Exploring a minibinder interface on a DUF1878 family protein

The binder covers a helical surface of its target, a DUF1878 family protein, where exposed aromatic side chains lie among many acidic and a few basic ones. It is a 94-residue minibinder that meets this surface with its third and fourth helices and the loop between them.

Target sequence: MVNTLESLTEPLIRIRLELLYTELLECHPEYNQLSAETDQYFKTLRDALPDQLQHTVFLYEDAQFSLQSILERSIYIQGFKDALQLFSELQNSSI

Starting binder: MSRKERILEILEDALEELKENPDLSAEEITEVVGDALEEAIELADEEELEELQPFVRRFEHAVLRGKIRDGNNEPAVDLMEFAVDYMEKFFANQ

A model of the two together, with the target as the first chain:
Amino acid sequence: MVNTLESLTEPLIRIRLELLYTELLECHPEYNQLSAETDQYFKTLRDALPDQLQHTVFLYEDAQFSLQSILERSIYIQGFKDALQLFSELQNSSI
Amino acid sequence: MSRKERILEILEDALEELKENPDLSAEEITEVVGDALEEAIELADEEELEELQPFVRRFEHAVLRGKIRDGNNEPAVDLMEFAVDYMEKFFANQ
Repeated sequence: MVNTLESLTEPLIRIRLELLYTELLECHPEYNQLSAETDQYFKTLRDALPDQLQHTVFLYEDAQFSLQSILERSIYIQGFKDALQLFSELQNSSI
Repeated sequence: MSRKERILEILEDALEELKENPDLSAEEITEVVGDALEEAIELADEEELEELQPFVRRFEHAVLRGKIRDGNNEPAVDLMEFAVDYMEKFFANQ
């Protein structure tokens, strides 16, 4: 039985992240440029390394993507919780 | 044909399809790569699955972040070229 708050919120978080990344690519030239430069630097490094190090660098990138995914979701949820706490405190002024 | 040869064939066929059809939409690119990775995973044993999963995550990351765009198959071609080369070397070293 897997009915958790996480299973209910995951589709929402995914949609919100997709919209945020679309906005970053379209409206934040520094993000867009750094993202492209980072991709190119990584490819250059990967392609220049011996086969055994290519495997290690690939696993490093995979771990970095996984860490980033965990952090993104954690930050989103924490920001939502912080906003609710703030609004609750403001509303409590009348209780 | 061995399981290893079938996995490579699946990945190589997807790479060839991307190269032959440079004007695919983002949706079509996603289907070509996604279907190939899914089919390869269905054939993979546990060890091969561990080696394929980073490619799946990398692809999902690219889709989520809008890197797969209409008429621009370069990210997908790069991924599939690396996947083919990586798995060839993995199988050669087993």

All structures and effects described here come from a prediction model, and real binding may differ. Each variant is made from, and compared with, the best design so far, called the parent. Mutations are always in the binder, and target residues are identified as such.

The first variant has arginine in place of both Glu51, which grazes target His55, and Asp78, which forms salt bridges with target Lys43 and Arg46. Computed binding goes down, and the model cannot place the binder with confidence. Charge repulsion at position 78 is plausible, but neither mutation is tested alone.

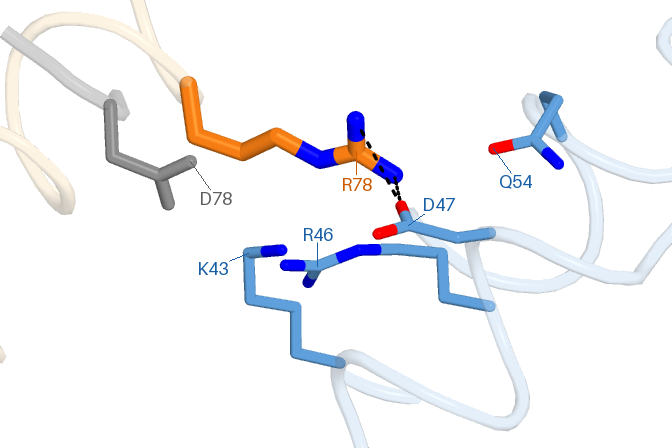
Arginine in place of Asp78 near target Lys43 and Arg46, with the old side chain gray, the new one orange and target residues blue. Only one of the repeated predictions is pictured each time, with dashes for its possible hydrogen bonds; a bond that most other predictions lack is treated as absent in the text.

Next, histidine replaces Leu64, which rests against target Glu18, and proline replaces Phe82, which lies against target Arg46 and Phe58. Computed binding stays about level. His64 hydrogen-bonds to target Glu18 and Glu72, while Pro82 hardly reaches the target, so a gain may be offsetting a loss.

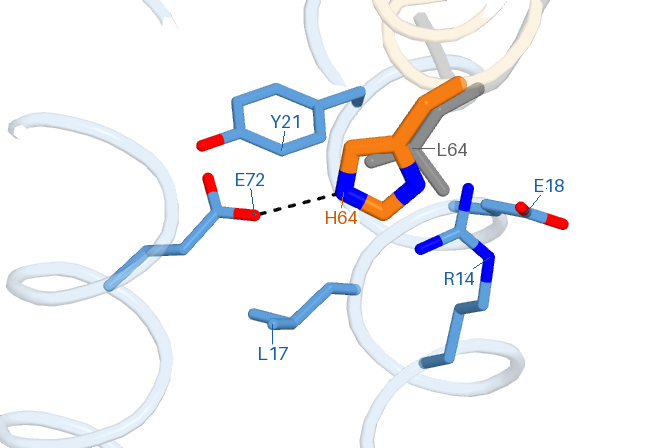
Histidine in place of Leu64, with target Glu18, Tyr21 and Glu72.

Leucine in place of Phe55, a neighbor of target Phe58, comes with glutamate in place of Asp78, the partner of target Lys43 and Arg46. There is little change in computed binding. Leu55 keeps the hydrophobic contact, and Glu78 loses both salt bridges, which suggests they are dispensable.

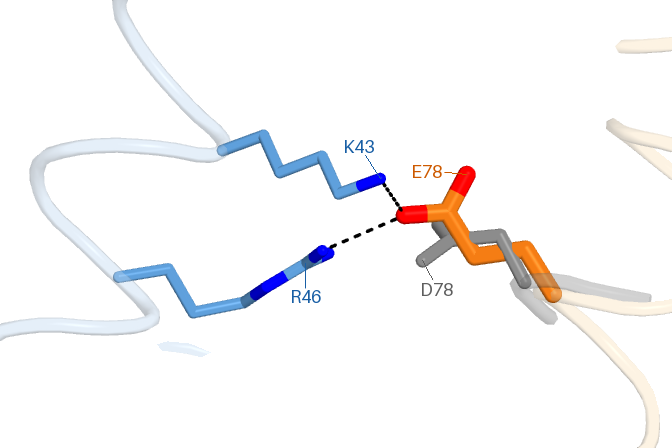
Glutamate in place of Asp78, with target Lys43 and Arg46.

Another variant puts isoleucine in place of Phe55, against target Phe58, and valine in place of Arg58, which touches target Phe65 and pairs with target Glu61. Computed binding holds steady. Both new residues meet target Phe58, and Val58 also touches target Asp62 and Phe65. Nonpolar contact, or removing a positive charge near target Arg46, may compensate for the lost salt bridge.

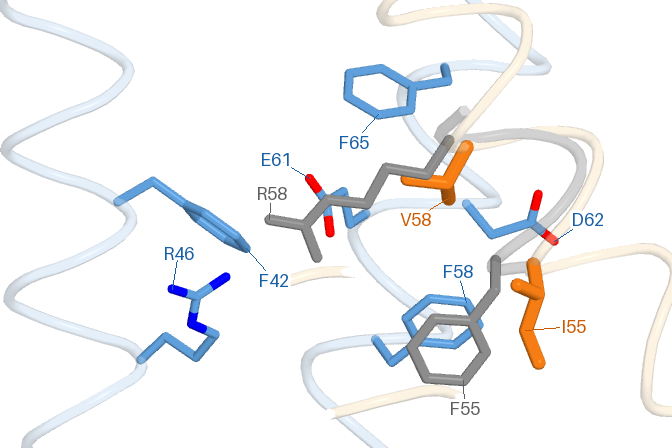
Valine in place of Arg58 and isoleucine in place of Phe55, with target Phe58, Glu61, Asp62 and Phe65.

Glutamate then replaces both His61, which leans on target Phe65, and Asp78, beside target Lys43 and Arg46. Computed binding is essentially unchanged. Glu61 still lies against the phenylalanine, so that contact apparently needs no ring, and Glu78 again only brushes the lysine.

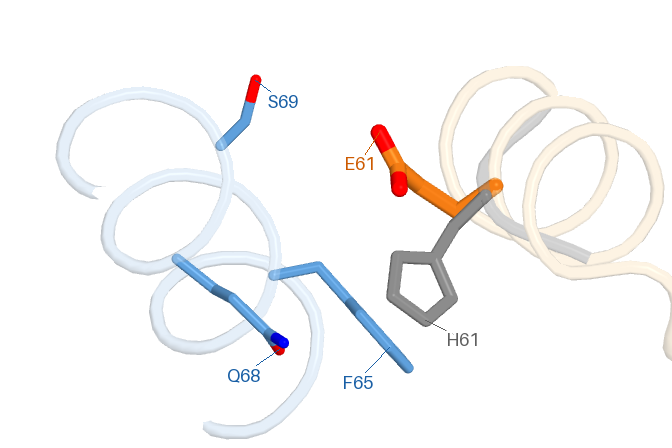
Glutamate in place of His61, with target Phe65, Gln68 and Ser69.

Lysine in place of Pro54 alters a third-helix residue that touches target Phe58 and Asp62. Computed binding scarcely moves. Lys54 keeps both contacts and adds target Leu59, but makes no salt bridge with the aspartate, so its charge seems to go unused.

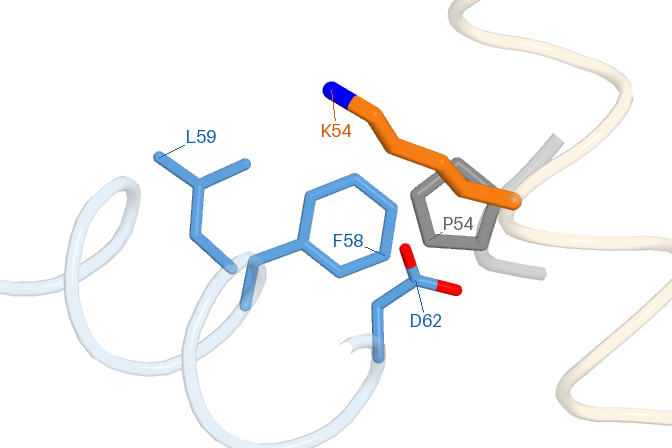
Lysine in place of Pro54, with target Phe58, Leu59 and Asp62.

Tyrosine in place of Phe82 adds a hydroxyl to the fourth-helix ring lying against target Arg46 and Phe58. Computed binding goes up, and this variant becomes the parent. Tyr82 stays against target Phe58 and hydrogen-bonds to both the side chain and backbone of target His55. The hydroxyl probably helps seat the ring, and binder Arg58 and Leu79 now reach target Phe58 too.

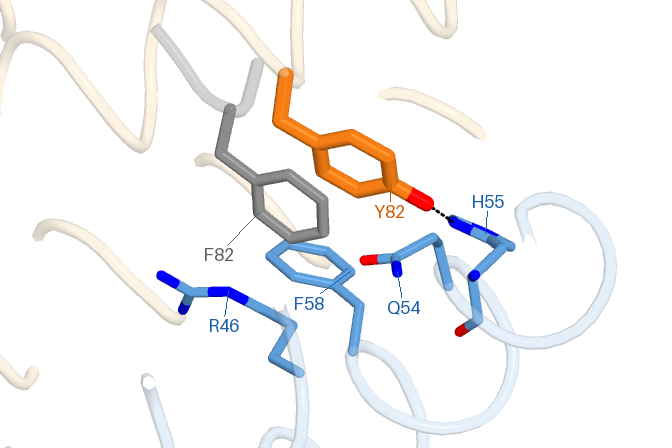
Tyrosine in place of Phe82, with target Arg46, His55 and Phe58.

The next variant has phenylalanine in place of Arg58, which contacts target Phe58, Glu61 and Phe65, and tyrosine in place of Arg65, which lies along target Tyr21. Computed binding goes down. The new rings find aromatic neighbors, including target Phe42 for binder Phe58, but the salt bridge to target Glu61 is gone. Removing two positive charges may be costly on so acidic a surface.

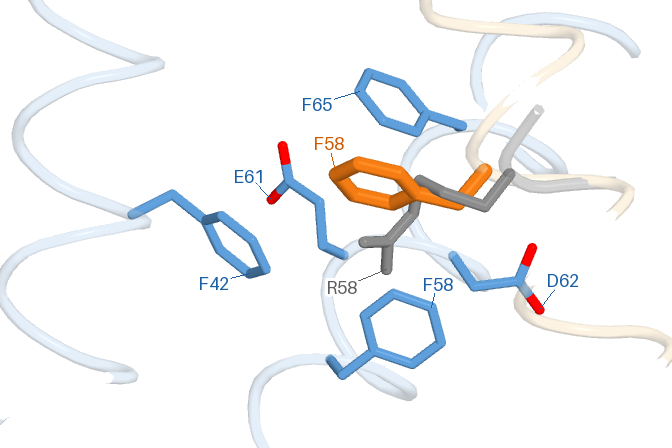
Phenylalanine in place of Arg58, with target Phe42, Phe58, Glu61 and Phe65.

Isoleucine takes the place of Pro54, which now touches target Phe58, Leu59 and Asp62. The result is a drop in computed binding. Ile54 misses the leucine, and binder Tyr82 loses its hydrogen bonds to target His55. In this parent, the branched side chain may shift how the helices sit.

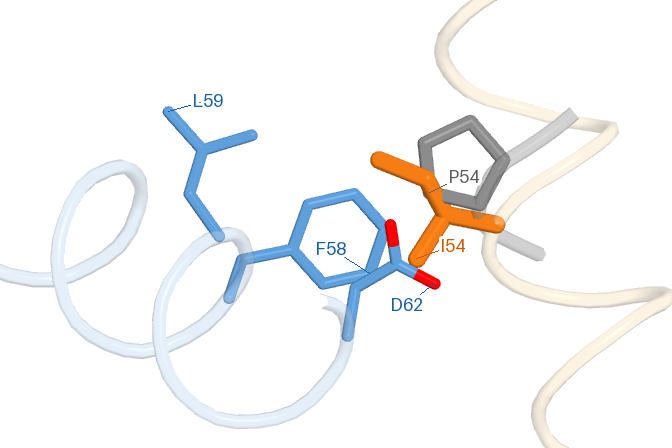
Isoleucine in place of Pro54, with target Phe58, Leu59 and Asp62.

With methionine in place of Arg65, the mutation falls beside target Tyr21. Computed binding declines. Met65 keeps that contact, while binder Tyr82 loses its backbone hydrogen bond to target His55. The local contacts do not explain the decline, though the missing positive charge could.

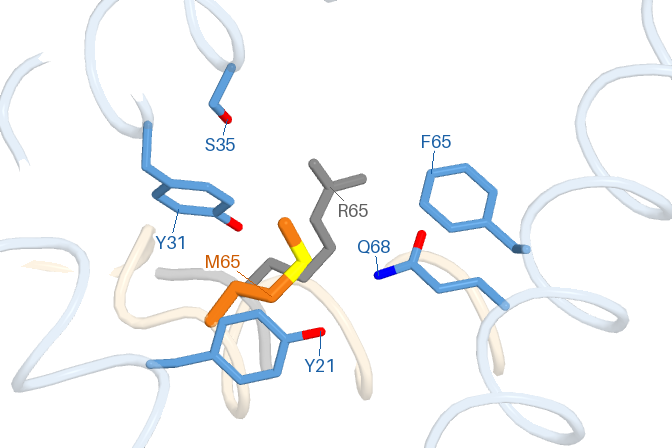
Methionine in place of Arg65, with target Tyr21, Phe65 and Gln68.

Asparagine replaces Asp78, which in this parent only skims target Arg46. Computed binding remains much the same. Asn78 makes a glancing contact with target Lys43, and the negative charge appears to have been contributing little.

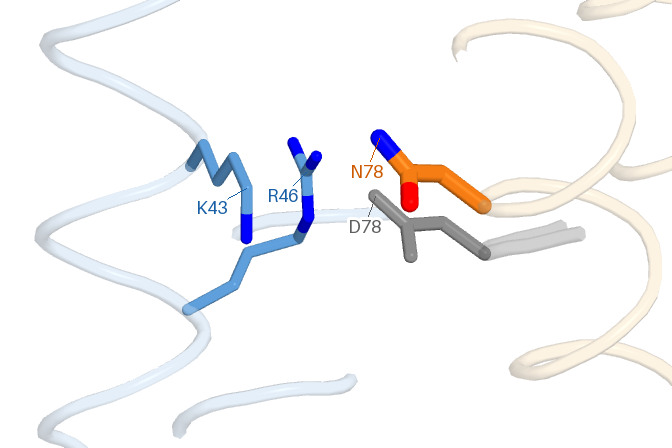
Asparagine in place of Asp78, with target Lys43 and Arg46.

Isoleucine in place of Pro54, beside target Phe58, Leu59 and Asp62, is now combined with lysine in place of Leu64, which touches target Glu18 and Tyr21. Computed binding goes down. Lys64 forms a salt bridge with target Glu72, but leucine's contacts disappear and binder Arg58 slips off target Phe65. Ile54 was unfavorable alone in this parent, so the lysine need not be responsible.

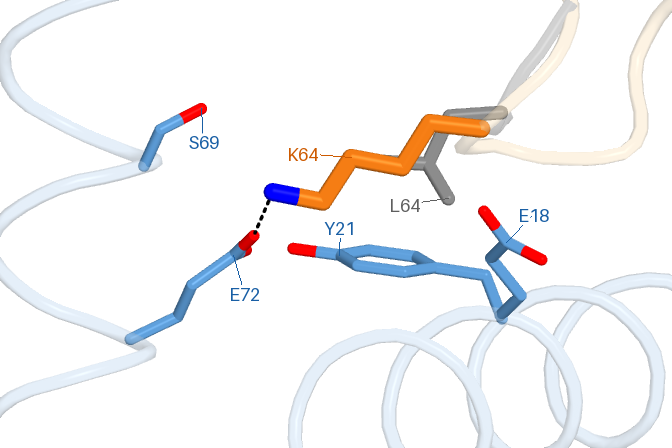
Lysine in place of Leu64, with target Glu18, Tyr21 and Glu72.

Alanine in place of Arg57, the salt-bridge partner of target Asp62, accompanies histidine in place of Leu79, which touches target Phe58. Computed binding falls. Ala57 is too short to engage the aspartate, and His79 makes no lasting contact with the target. Either loss could account for the fall.

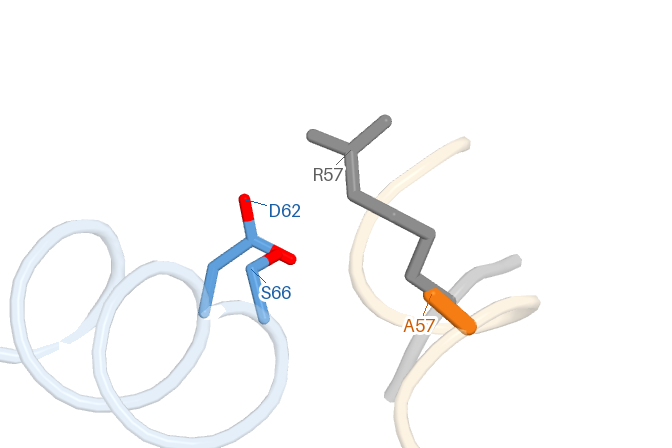
Alanine in place of Arg57, with target Asp62 and Ser66.

Glutamate replaces Arg65, against target Tyr21, and leucine replaces Arg69, a loop residue just within reach of target Leu25. This lowers computed binding. Glu65 still meets the tyrosine, while Leu69 finds no stable partner. The binder's more negative charge probably suits the acidic target poorly.

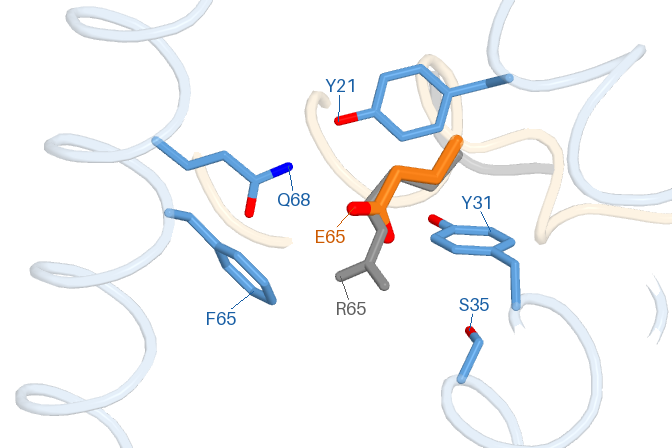
Glutamate in place of Arg65, with target Tyr21, Phe65 and Gln68.

Isoleucine in place of Glu51, which has no persistent target contact, is paired with lysine in place of Leu64, against target Glu18 and Tyr21. Computed binding goes up, and both mutations pass into the new parent. Lys64 keeps leucine's contacts, hydrogen-bonds to target Ser69 and forms a salt bridge with target Glu72. Ile51 stays clear of the target, but removing an acid may also help, so the credit cannot be divided.

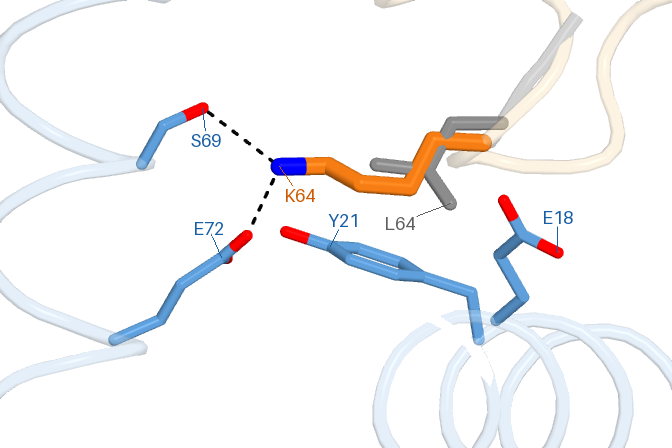
Lysine in place of Leu64, with target Glu18, Tyr21, Ser69 and Glu72.

Glycine then replaces Phe55, against target Phe58, and glutamate replaces Asp78, currently paired with target Lys43. Computed binding goes down sharply, and the model finds no reliable arrangement for the complex. Since earlier parents tolerated Glu78, glycine is the likelier cause: it removes a hydrophobic side chain and tends to destabilize helices.

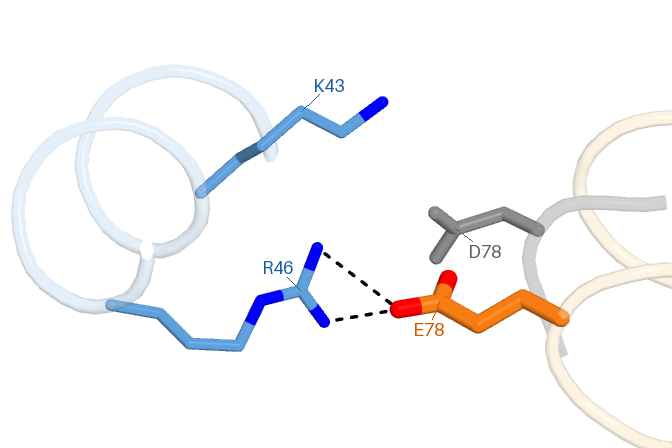
Glutamate in place of Asp78, with target Lys43 and Arg46.

One variant carries tyrosine in place of Lys67, a loop residue bonded to target Ser35 and Asp39, and methionine in place of Leu79, beside target Phe58. Computed binding decreases. Tyr67 keeps the hydrogen bond to the serine and reaches target Leu25, but cannot make the salt bridge to the aspartate. Met79 loses touch with the target, so either mutation may contribute.

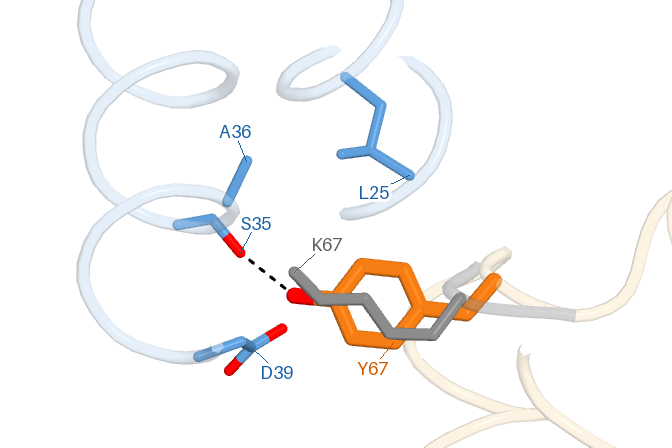
Tyrosine in place of Lys67, with target Leu25, Ser35 and Asp39.

Proline in place of Lys67, the partner of target Ser35 and Asp39, comes with methionine in place of Tyr82, which engages target His55 and Phe58. Computed binding drops steeply, and the binder's placement becomes too uncertain to read contacts from. Neither new side chain can reproduce the old polar bonds, so two anchors are probably weakened at once.

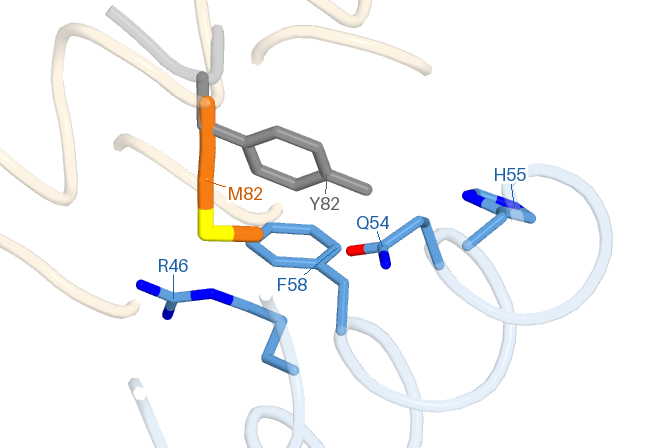
Methionine in place of Tyr82, with target Arg46, His55 and Phe58.

Isoleucine in place of Pro54, which touches target Phe58, Leu59 and Asp62, is joined by lysine in place of Arg58, which contacts target Phe42, Phe58, Glu61 and Phe65 close to target Arg46. Computed binding goes up, and both mutations are kept. Lys58 retains the salt bridge to target Glu61 and a hydrogen bond to the backbone of target Phe58, without crowding the arginine's like charge. Binder Ile51 and Ile54 both meet target Phe58, and binder Arg69 pairs with target Glu26, although Tyr82 gives up hydrogen bonding to target His55. Ile54 fared poorly in an earlier parent, so its effect may depend on its neighbors, or the lysine may outweigh it.

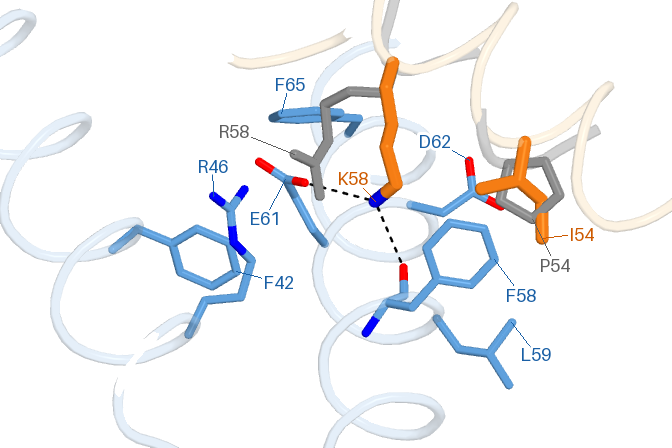
Lysine in place of Arg58 and isoleucine in place of Pro54, with target Arg46, Phe58, Glu61, Asp62 and Phe65.

This variant is the best overall, carrying Ile51, Ile54, Lys58, Lys64 and Tyr82. Its computed binding is far above that of the starting binder, and its interface is predicted with confidence.

Final binder: MSRKERILEILEDALEELKENPDLSAEEITEVVGDALEEAIELADEEELEILQIFVRKFEHAVKRGKIRDGNNEPAVDLMEYAVDYMEKFFANQ

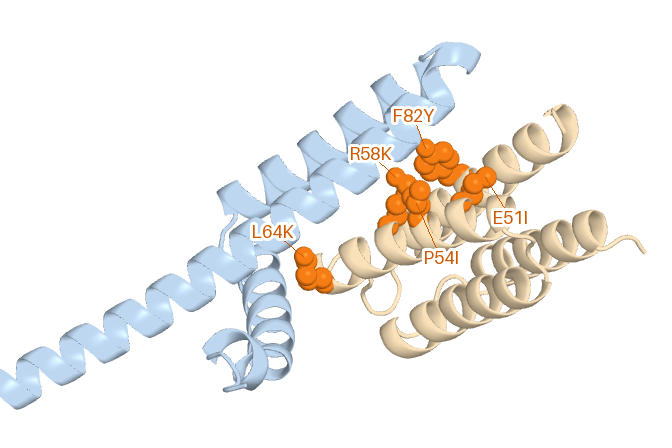
The final complex, with the target pale blue, the binder pale orange and side chains that differ from the start as orange spheres.

The predictions favor a nonpolar cluster around target Phe58, supplied by binder positions 51, 54, 55, 82 and 86 and the stem of Lys58. Position 55 accepts phenylalanine, leucine or isoleucine. Tyrosine at 82 is the only improvement isolated by a single mutation, although its hydrogen bonds do not persist in the final model.

Around that cluster, the predictions favor long, positively charged side chains. Binder Arg57 pairs with target Asp62, Lys58 with target Glu61, Lys64 with target Glu72, Arg65 and Lys67 with target Asp39, and Arg69 with target Glu26. Positions 64 and 65 also cover target Tyr21, and 58 and 61 cover target Phe65. Position 78, facing a basic patch, tolerates aspartate, glutamate or asparagine.

The predictions disfavor replacing Arg65. With less certainty, since these mutations came in pairs, they also disfavor glycine at 55, arginine at 78, and giving up Arg57, Lys67 or Leu79.